Biochemist: A glutamate nestled among histidines marks this site on the target, an IrrE N-terminal-like domain-containing protein.

The target sequence is: MTGKRTINKAACKRLAGEVRTELGLDTMQALDPWQLAELYGVRVLALGSLPLDQAVRDHFHNVRPHAFSGALLPHRNGAIIIENDAHPLARRRSTMSHEMAHVIGEHKFDTSLVNERGCRTADRLQEDEAAEISAELLVPSDAARRLARQKASDDEVALRFGVSIELARWRMNATGARIIARRAANYRRASGS

The starting minibinder, with two helices and a short strand, is: MSEEDEKKEEILIEQMAELLEKIAEALEAGKPSKIDSVIKEVNEKYKKVTGEDYDFYIDLDVV

Modelled complex:
């Protein structure tokens, strides 16, 4: 059995940074995923705007809102995103960034990958890559480190970047930003900074 | 965008609406195991529309 393949996180960070720069964002500015979609020629449709029977719309809006987050339909040189507009805005921003991460990563999908446990058409490596790109688009690791040095709370990170508190906490933990900031502060005290 | 591209786009949107309708029906019937066959059926229609051998992305949580 061969070892598990992993994504190149440095490449994902670099790619997300290039995309943010193309949008005119500095490290500390929140990304607007709808503006990102426009940059890439991606049309975005809310689930509520689809030609659906009322019962179907109610199913995914109210009965089982977690069942459907989004879909990406490749088309010509762009794509169409359909996203669940019943989700809170912070969740919709995360969904949109994840779909756009597939576009940015130039992923190709395989509907034969769908199974009872997970109904996704992207393989694990593609999902890991999309998650890393999306995370860097929403809350850059460099921003997390800077905010940790400023002793920002999870609430303050969430507000600044328009993400949920859970995602903000996850980014601050996953980047190790607070550990790095704590170690840097201890070193300065020990050395007589 | 050409008139042909606009027409293809409309067909793709209608196919996704059909997919969501069939998924909702499967879930209300308590048959989430049918969803993979529904997705594959719509993917075949998608390929006929696009003329290309590739698939679409969908993110479902039906557990």
């Amino acid at each position: 059995m061969t070892g598990k393949r992993t994504i190149n996180k440095a490449a994902c960070k670099r790619l997300a940074g290039e995309v943010r720069t193309e949008l005119g964002l500095d490290t500390m500015q929140a990304l607007d995923p709808w503006q990102l979609a426009e940059l890439y020629g991606v049309r975005v449709l809310a689930l509520g705007s689809l030609p659906l029977d009322q019962a179907v719309r109610d199913h995914f809006h109210n009965v089982r809102p977690h069942a459907f987050s989004g879909a990406l339909l490749p088309h010509r040189n762009g794509a169409i995103i359909i996203e669940n507009d019943a989700h809170p805005l912070a969740r919709r921003r995360s969904t949109m960034s994840h779909e756009m991460a597939h576009v940015i990563g130039e992923h190709k999908f395989d509907t034969s990958l769908v199974n009872e446990r997970g109904c996704r058409t992207a393989d694990r490596l593609q999902e890991d890559e999309a998650a890393e790109i999306s995370a860097e688009l929403l809350v850059p690791s460099d921003a997390a480190r800077r905010l940790a040095r400023q002793k920002a709370s999870d609430d303050e990170v969430a507000l600044r970047f328009g993400v949920s508190i859970e995602l903000a906490r996850w980014r601050m933990n996953a980047t190790g930003a607070r550990i790095i900031a704590r170690r840097a502060a201890n070193y300065r005290r020990a050395s007589g900074s | 965008m050409s008139e042909e591209d606009e027409k293809k786009e409309e067909i793709l949107i209608e196919q996704m609406a059909e997919l969501l309708e069939k998924i909702a029906e499967a879930l209300e019937a308590g048959k989430p195991s049918k969803i993979d066959s529904v997705i594959k059926e719509v993917n075949e229609k998608y390929k006929k529309v696009t003329g290309e051998d590739y698939d679409f992305y969908i993110d479902l949580d039906v557990v």

Structural biologist: That glutamate is target E99, near H98, H102 and E127. Every structure and change in binding here is computed, not measured.

Biochemist: The first candidate combines A17Y and Y57F. Binder A17 touches target P51, while Y57 lies against target E99, H102 and F109 and hydrogen-bonds to E127. In which direction do they push binding?

Structural biologist: Sharply downward, by prediction. No reliable pose emerges, so contacts cannot tell us which mutation is responsible.

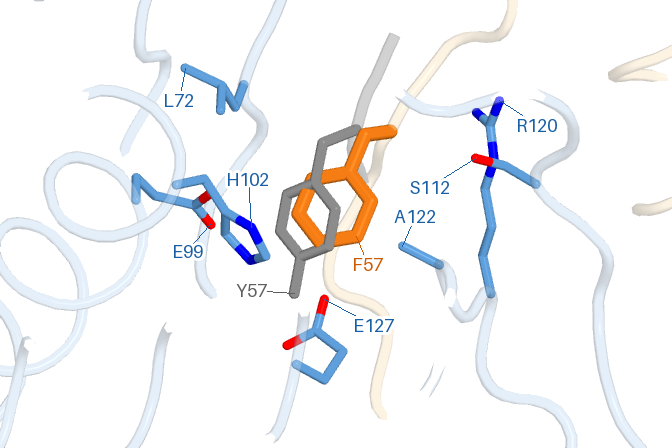
Y57F near target E99, H102 and E127, with the old side chain gray, the new one orange and target residues blue. The close-ups each come from a single predicted structure, whose polar contacts are dashed; the discussion ignores those that don't recur across predictions.

Biochemist: Predict the consequence of Y57H alone, replacing that same tyrosine.

Structural biologist: Probably stronger engagement, and this becomes the current lead. H57 keeps the backbone pairing with target L72 and hydrogen-bonds to E99, H102 and E127. A compact ring that can donate and accept hydrogen bonds seems suited to this polar pocket.

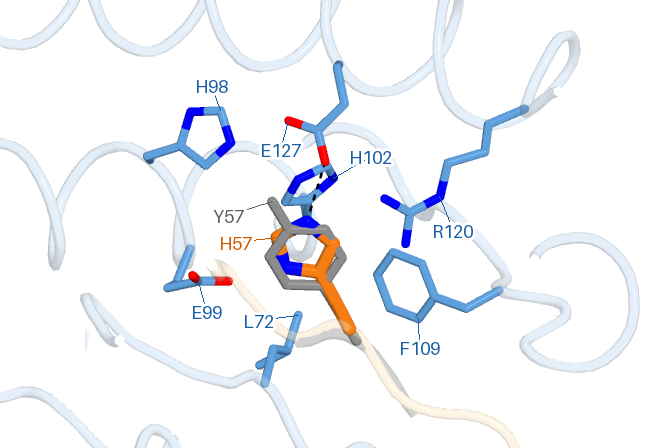
Y57H among target H98, E99, H102 and E127.

Biochemist: Binder Y54 contacts target L73 and P74, hydrogen-bonding to the latter's backbone. Weaker or stronger with Y54E?

Structural biologist: Neither, as modelled. E54 forms a salt bridge with target K108, while binder Y46 takes over the tyrosine's contacts, which may explain the even trade.

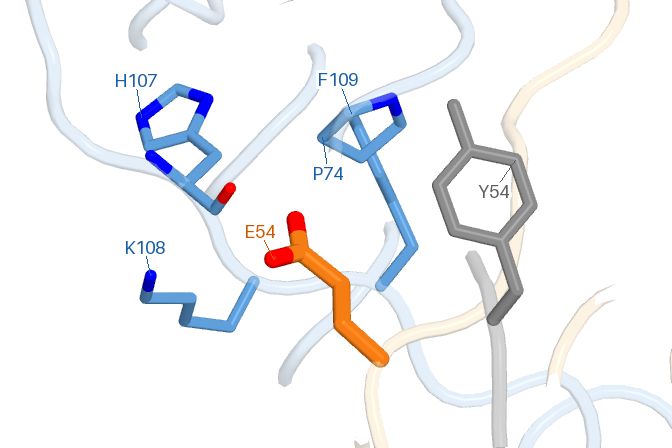
Y54E near target P74 and K108, with the old binder laid onto the new pose.

Biochemist: I'm thinking about E9R with H57L. Binder E9 salt-bridges target R43, and H57 has its polar network. Worth it?

Structural biologist: Probably not; predicted binding falls steeply. R9 puts positive charge beside target R43, and leucine cannot supply the histidine's side-chain hydrogen bonds. Either could be costly.

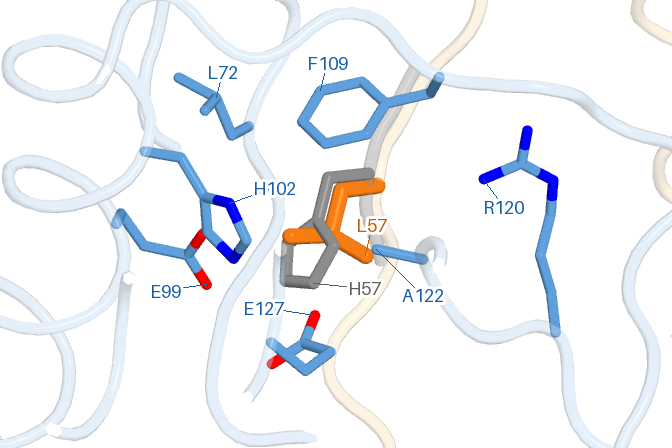
H57L near target E99, H102 and E127.

Biochemist: Binder I13 rests against target L45 and I80. Which way does I13F push binding?

Structural biologist: Far downward in the prediction. Phenylalanine reaches the same partners, but binder E9 and Y54 lose hydrogen bonds to the target. Perhaps the ring fits poorly and shifts the helix.

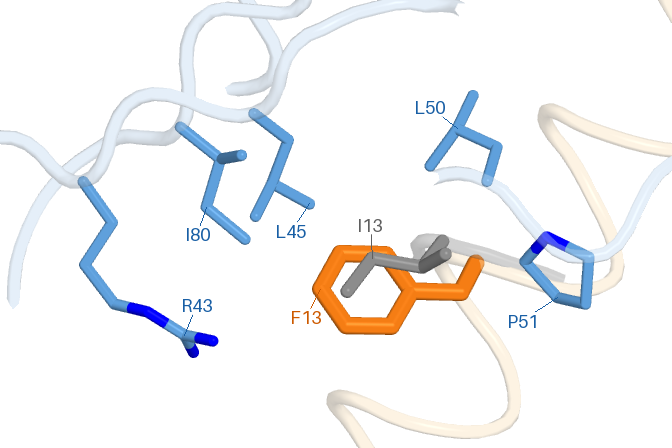
I13F beside target L45 and I80.

Biochemist: Binder D53 has no stable partner, and Y54 still sits on target L73 and P74. What do you predict for D53N with Y54F?

Structural biologist: Stronger engagement, making this the current lead. N53 grazes target S112, while F54 lies on L73 and hydrogen-bonds through its backbone to T111. Shedding a charge and a hydroxyl may help the loop settle, but neither mutation can be credited separately.

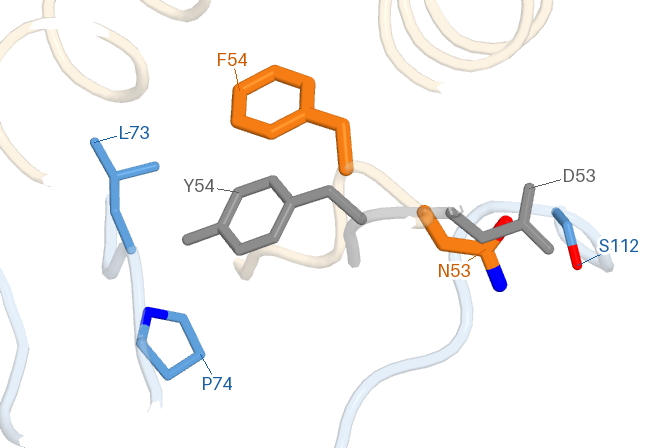
D53N and Y54F near target L73, P74 and S112.

Biochemist: Binder L20 meets target F60 and F68. Weaker or stronger with L20F?

Structural biologist: Weaker, the prediction says. The ring also reaches target L47, L50 and I82, yet binder D5 and E9 lose hydrogen bonds to target N77 and H75. Extra bulk may unseat the start of the helix.

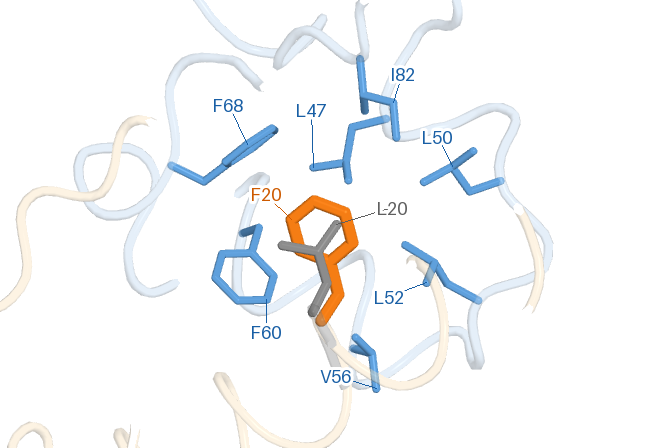
L20F among target L47, L50, F60, F68 and I82.

Biochemist: Binder E28 hydrogen-bonds to target H59, and F54 covers target L73. Is E28F with F54N worthwhile?

Structural biologist: Not for binding; little change is expected. F28 finds no lasting partner, and N54 only brushes target T111. New contacts from binder D55 and F56 may compensate.

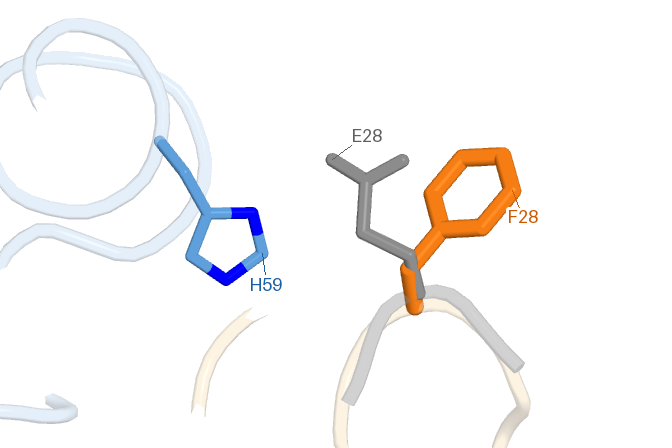
E28F near target H59.

Biochemist: Binder E9 salt-bridges target R43 and hydrogen-bonds to H75. Where does E9Q push binding?

Structural biologist: Nowhere much, as computed. Glutamine hydrogen-bonds to both, suggesting that polar contact is enough here without the charge.

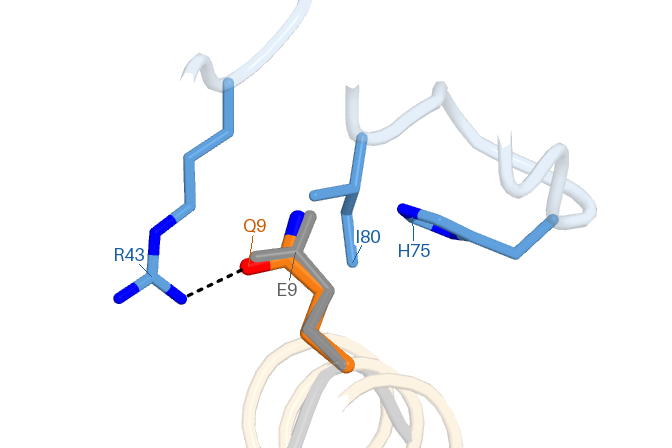
Q9, from the mutation E9Q, beside target R43, H75 and I80.

Biochemist: Binder L27 touches target H59 and R64, and N43 hydrogen-bonds to target T111. Predict the effect of L27M with N43H.

Structural biologist: Probably no change in engagement. M27 extends to target A67, and H43 rests against T111 and S112. Added packing may offset the hydrogen bonds lost.

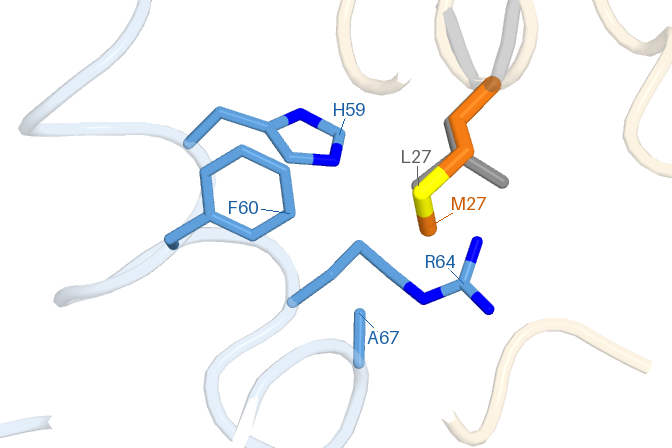
L27M near target H59, R64 and A67.

Biochemist: Binder I35 has no consistent target contact, while N43 has that bond to target T111. Weaker or stronger with I35D and N43Y?

Structural biologist: Much weaker, by prediction. Y43 leans on target S112 instead, and binder H57 loses its bond to target E99. D35 also finds no partner, but its charge might disturb the binder's own packing.

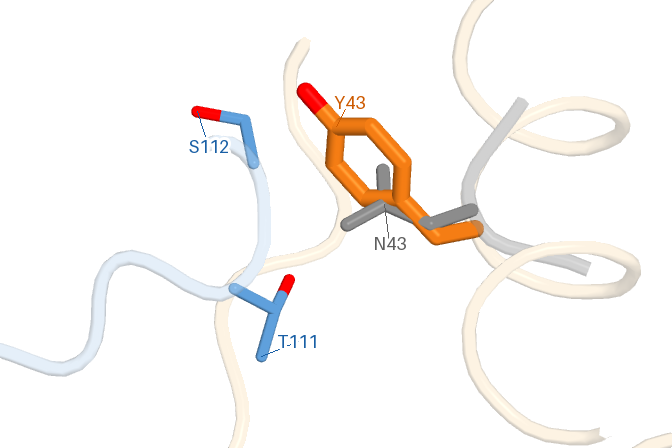
N43Y near target T111 and S112.

Biochemist: Binder I13 now sits among target L45, P51 and I80. Is I13M worth it?

Structural biologist: Probably not; a large drop is predicted. Methionine misses target P51, and binder D5 and E9 lose hydrogen bonds. Taken with the phenylalanine result, this suggests that isoleucine's compact, branched shape matters.

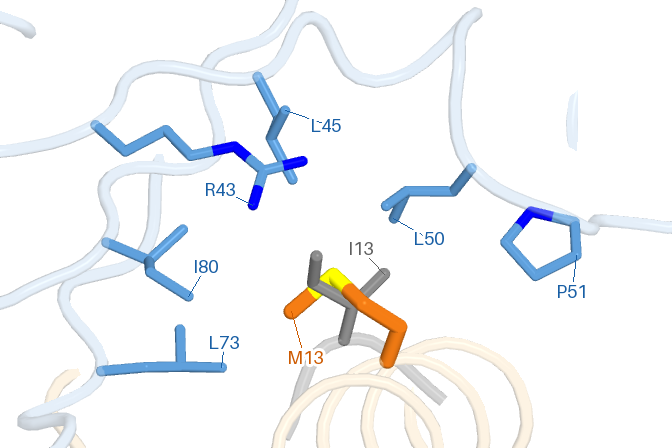
I13M near target L45, P51 and I80.

Biochemist: Binder N43 bonds to target T111, and L60 lies against target F68. Which way do N43L and L60Y push binding?

Structural biologist: Steeply downward, as modelled. L43 touches T111 without the hydrogen bond, and Y60 leaves F68 for target G118 and C119. Losing that hydrophobic contact beside the strand may contribute.

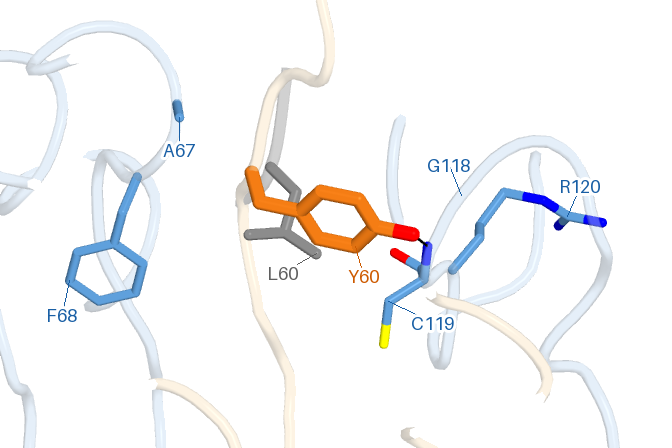
L60Y near target F68, G118 and C119.

Biochemist: Binder A17 touches target P51. Predict the consequence of A17Y by itself.

Structural biologist: Probably weaker engagement. Tyrosine spreads across target L50, P51 and L52, so the contacts don't explain the loss; a rigid ring may be awkward against this loop.

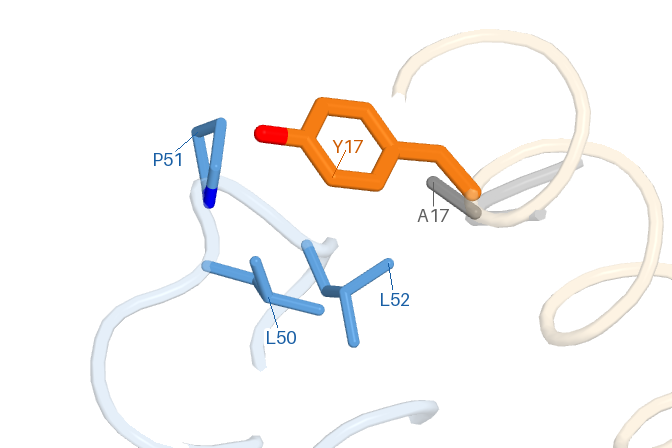
A17Y against target L50, P51 and L52.

Biochemist: And A17E, replacing that same alanine: weaker or stronger?

Structural biologist: Neither, in the prediction. Glutamate touches target P51 and L52, and its flexibility may let the charge remain in water.

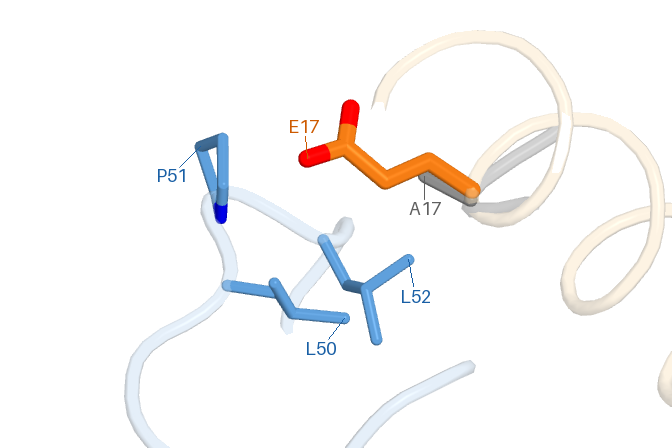
A17E against target L50, P51 and L52.

Biochemist: Binder H57 bonds to target E99, H102 and E127, and I58 contacts target F68 and A71. Is H57N with I58V worthwhile?

Structural biologist: Probably not; binding is predicted to fall a long way. N57 bonds to target E99 and R120 but loses H102 and E127, while the smaller V58 keeps its partners. I suspect the missing histidine, though the mutations come together.

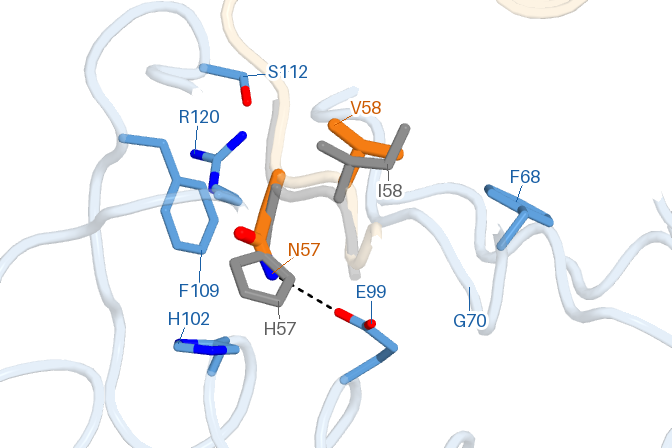
H57N and I58V near target F68, E99, H102 and R120.

Biochemist: Binder E21 touches target V56, close to the like charge of target D53. Binder D61 pairs through its backbone with target A67. Where do E21F and D61Y push binding?

Structural biologist: Downward, as computed. Both contacts survive and the charge repulsion disappears, so the contacts offer no explanation.

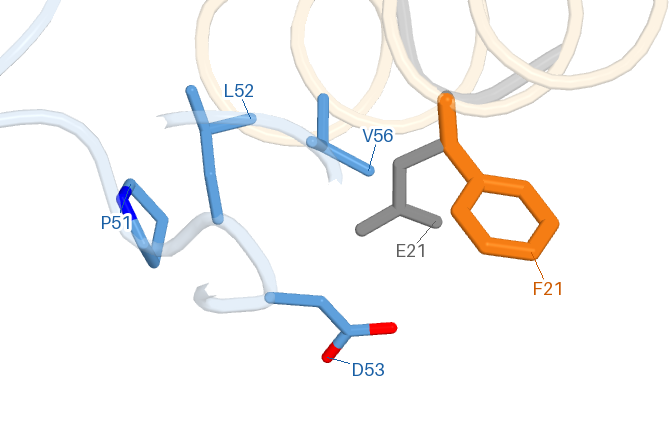
E21F near target D53 and V56.

Biochemist: Binder E10 salt-bridges target R43, and I35 has no regular target partner. What do you predict for E10W with I35D?

Structural biologist: Far weaker engagement. Neither new side chain holds on to the target, and the salt bridge is gone. Both candidates containing I35D fare badly, which makes it a suspect, but it never appears alone.

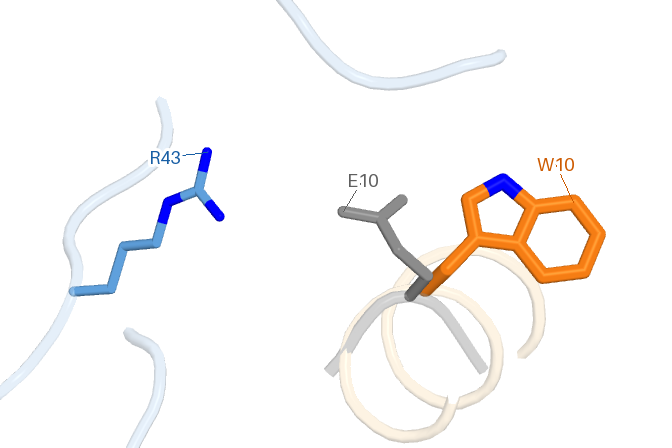
E10W near target R43.

Biochemist: Which design comes out best overall?

Structural biologist: The current lead, carrying Y57H, D53N and Y54F. Its interface is modelled with confidence, and its predicted binding is far better than the starting design's.

Its sequence is: MSEEDEKKEEILIEQMAELLEKIAEALEAGKPSKIDSVIKEVNEKYKKVTGENFDFHIDLDVV

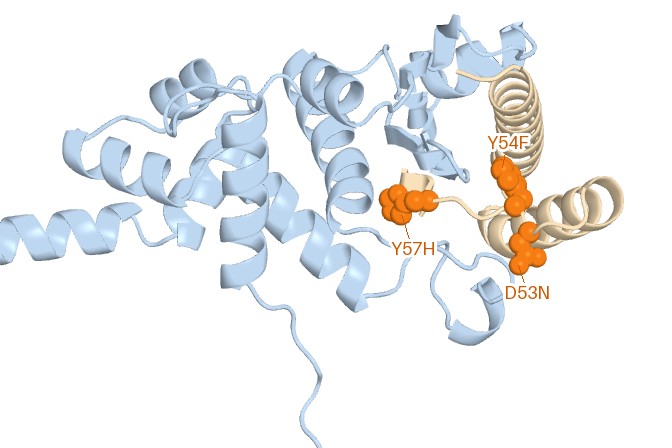
The final complex, with the target pale blue, the binder pale orange and side chains that differ from the start as orange spheres.

Biochemist: What does this target want from a binder?

Structural biologist: The predictions favor a binder strand paired with the target backbone, presenting histidine at position 57 to target E99, H102 and E127, with I58 and L60 against target F68. Along the first helix, they favor isoleucine at binder position 13, leucine at 20, and glutamate or glutamine at 9 facing target R43. In the binder's loop they favor N53 and F54 together, although position 54 tolerates polar residues.

They disfavor aromatic rings at binder positions 13, 17 and 20, and methionine at 13. Less certainly, since these come from paired mutations, they argue against removing H57, placing positive charge by target R43, or putting aspartate at binder position 35.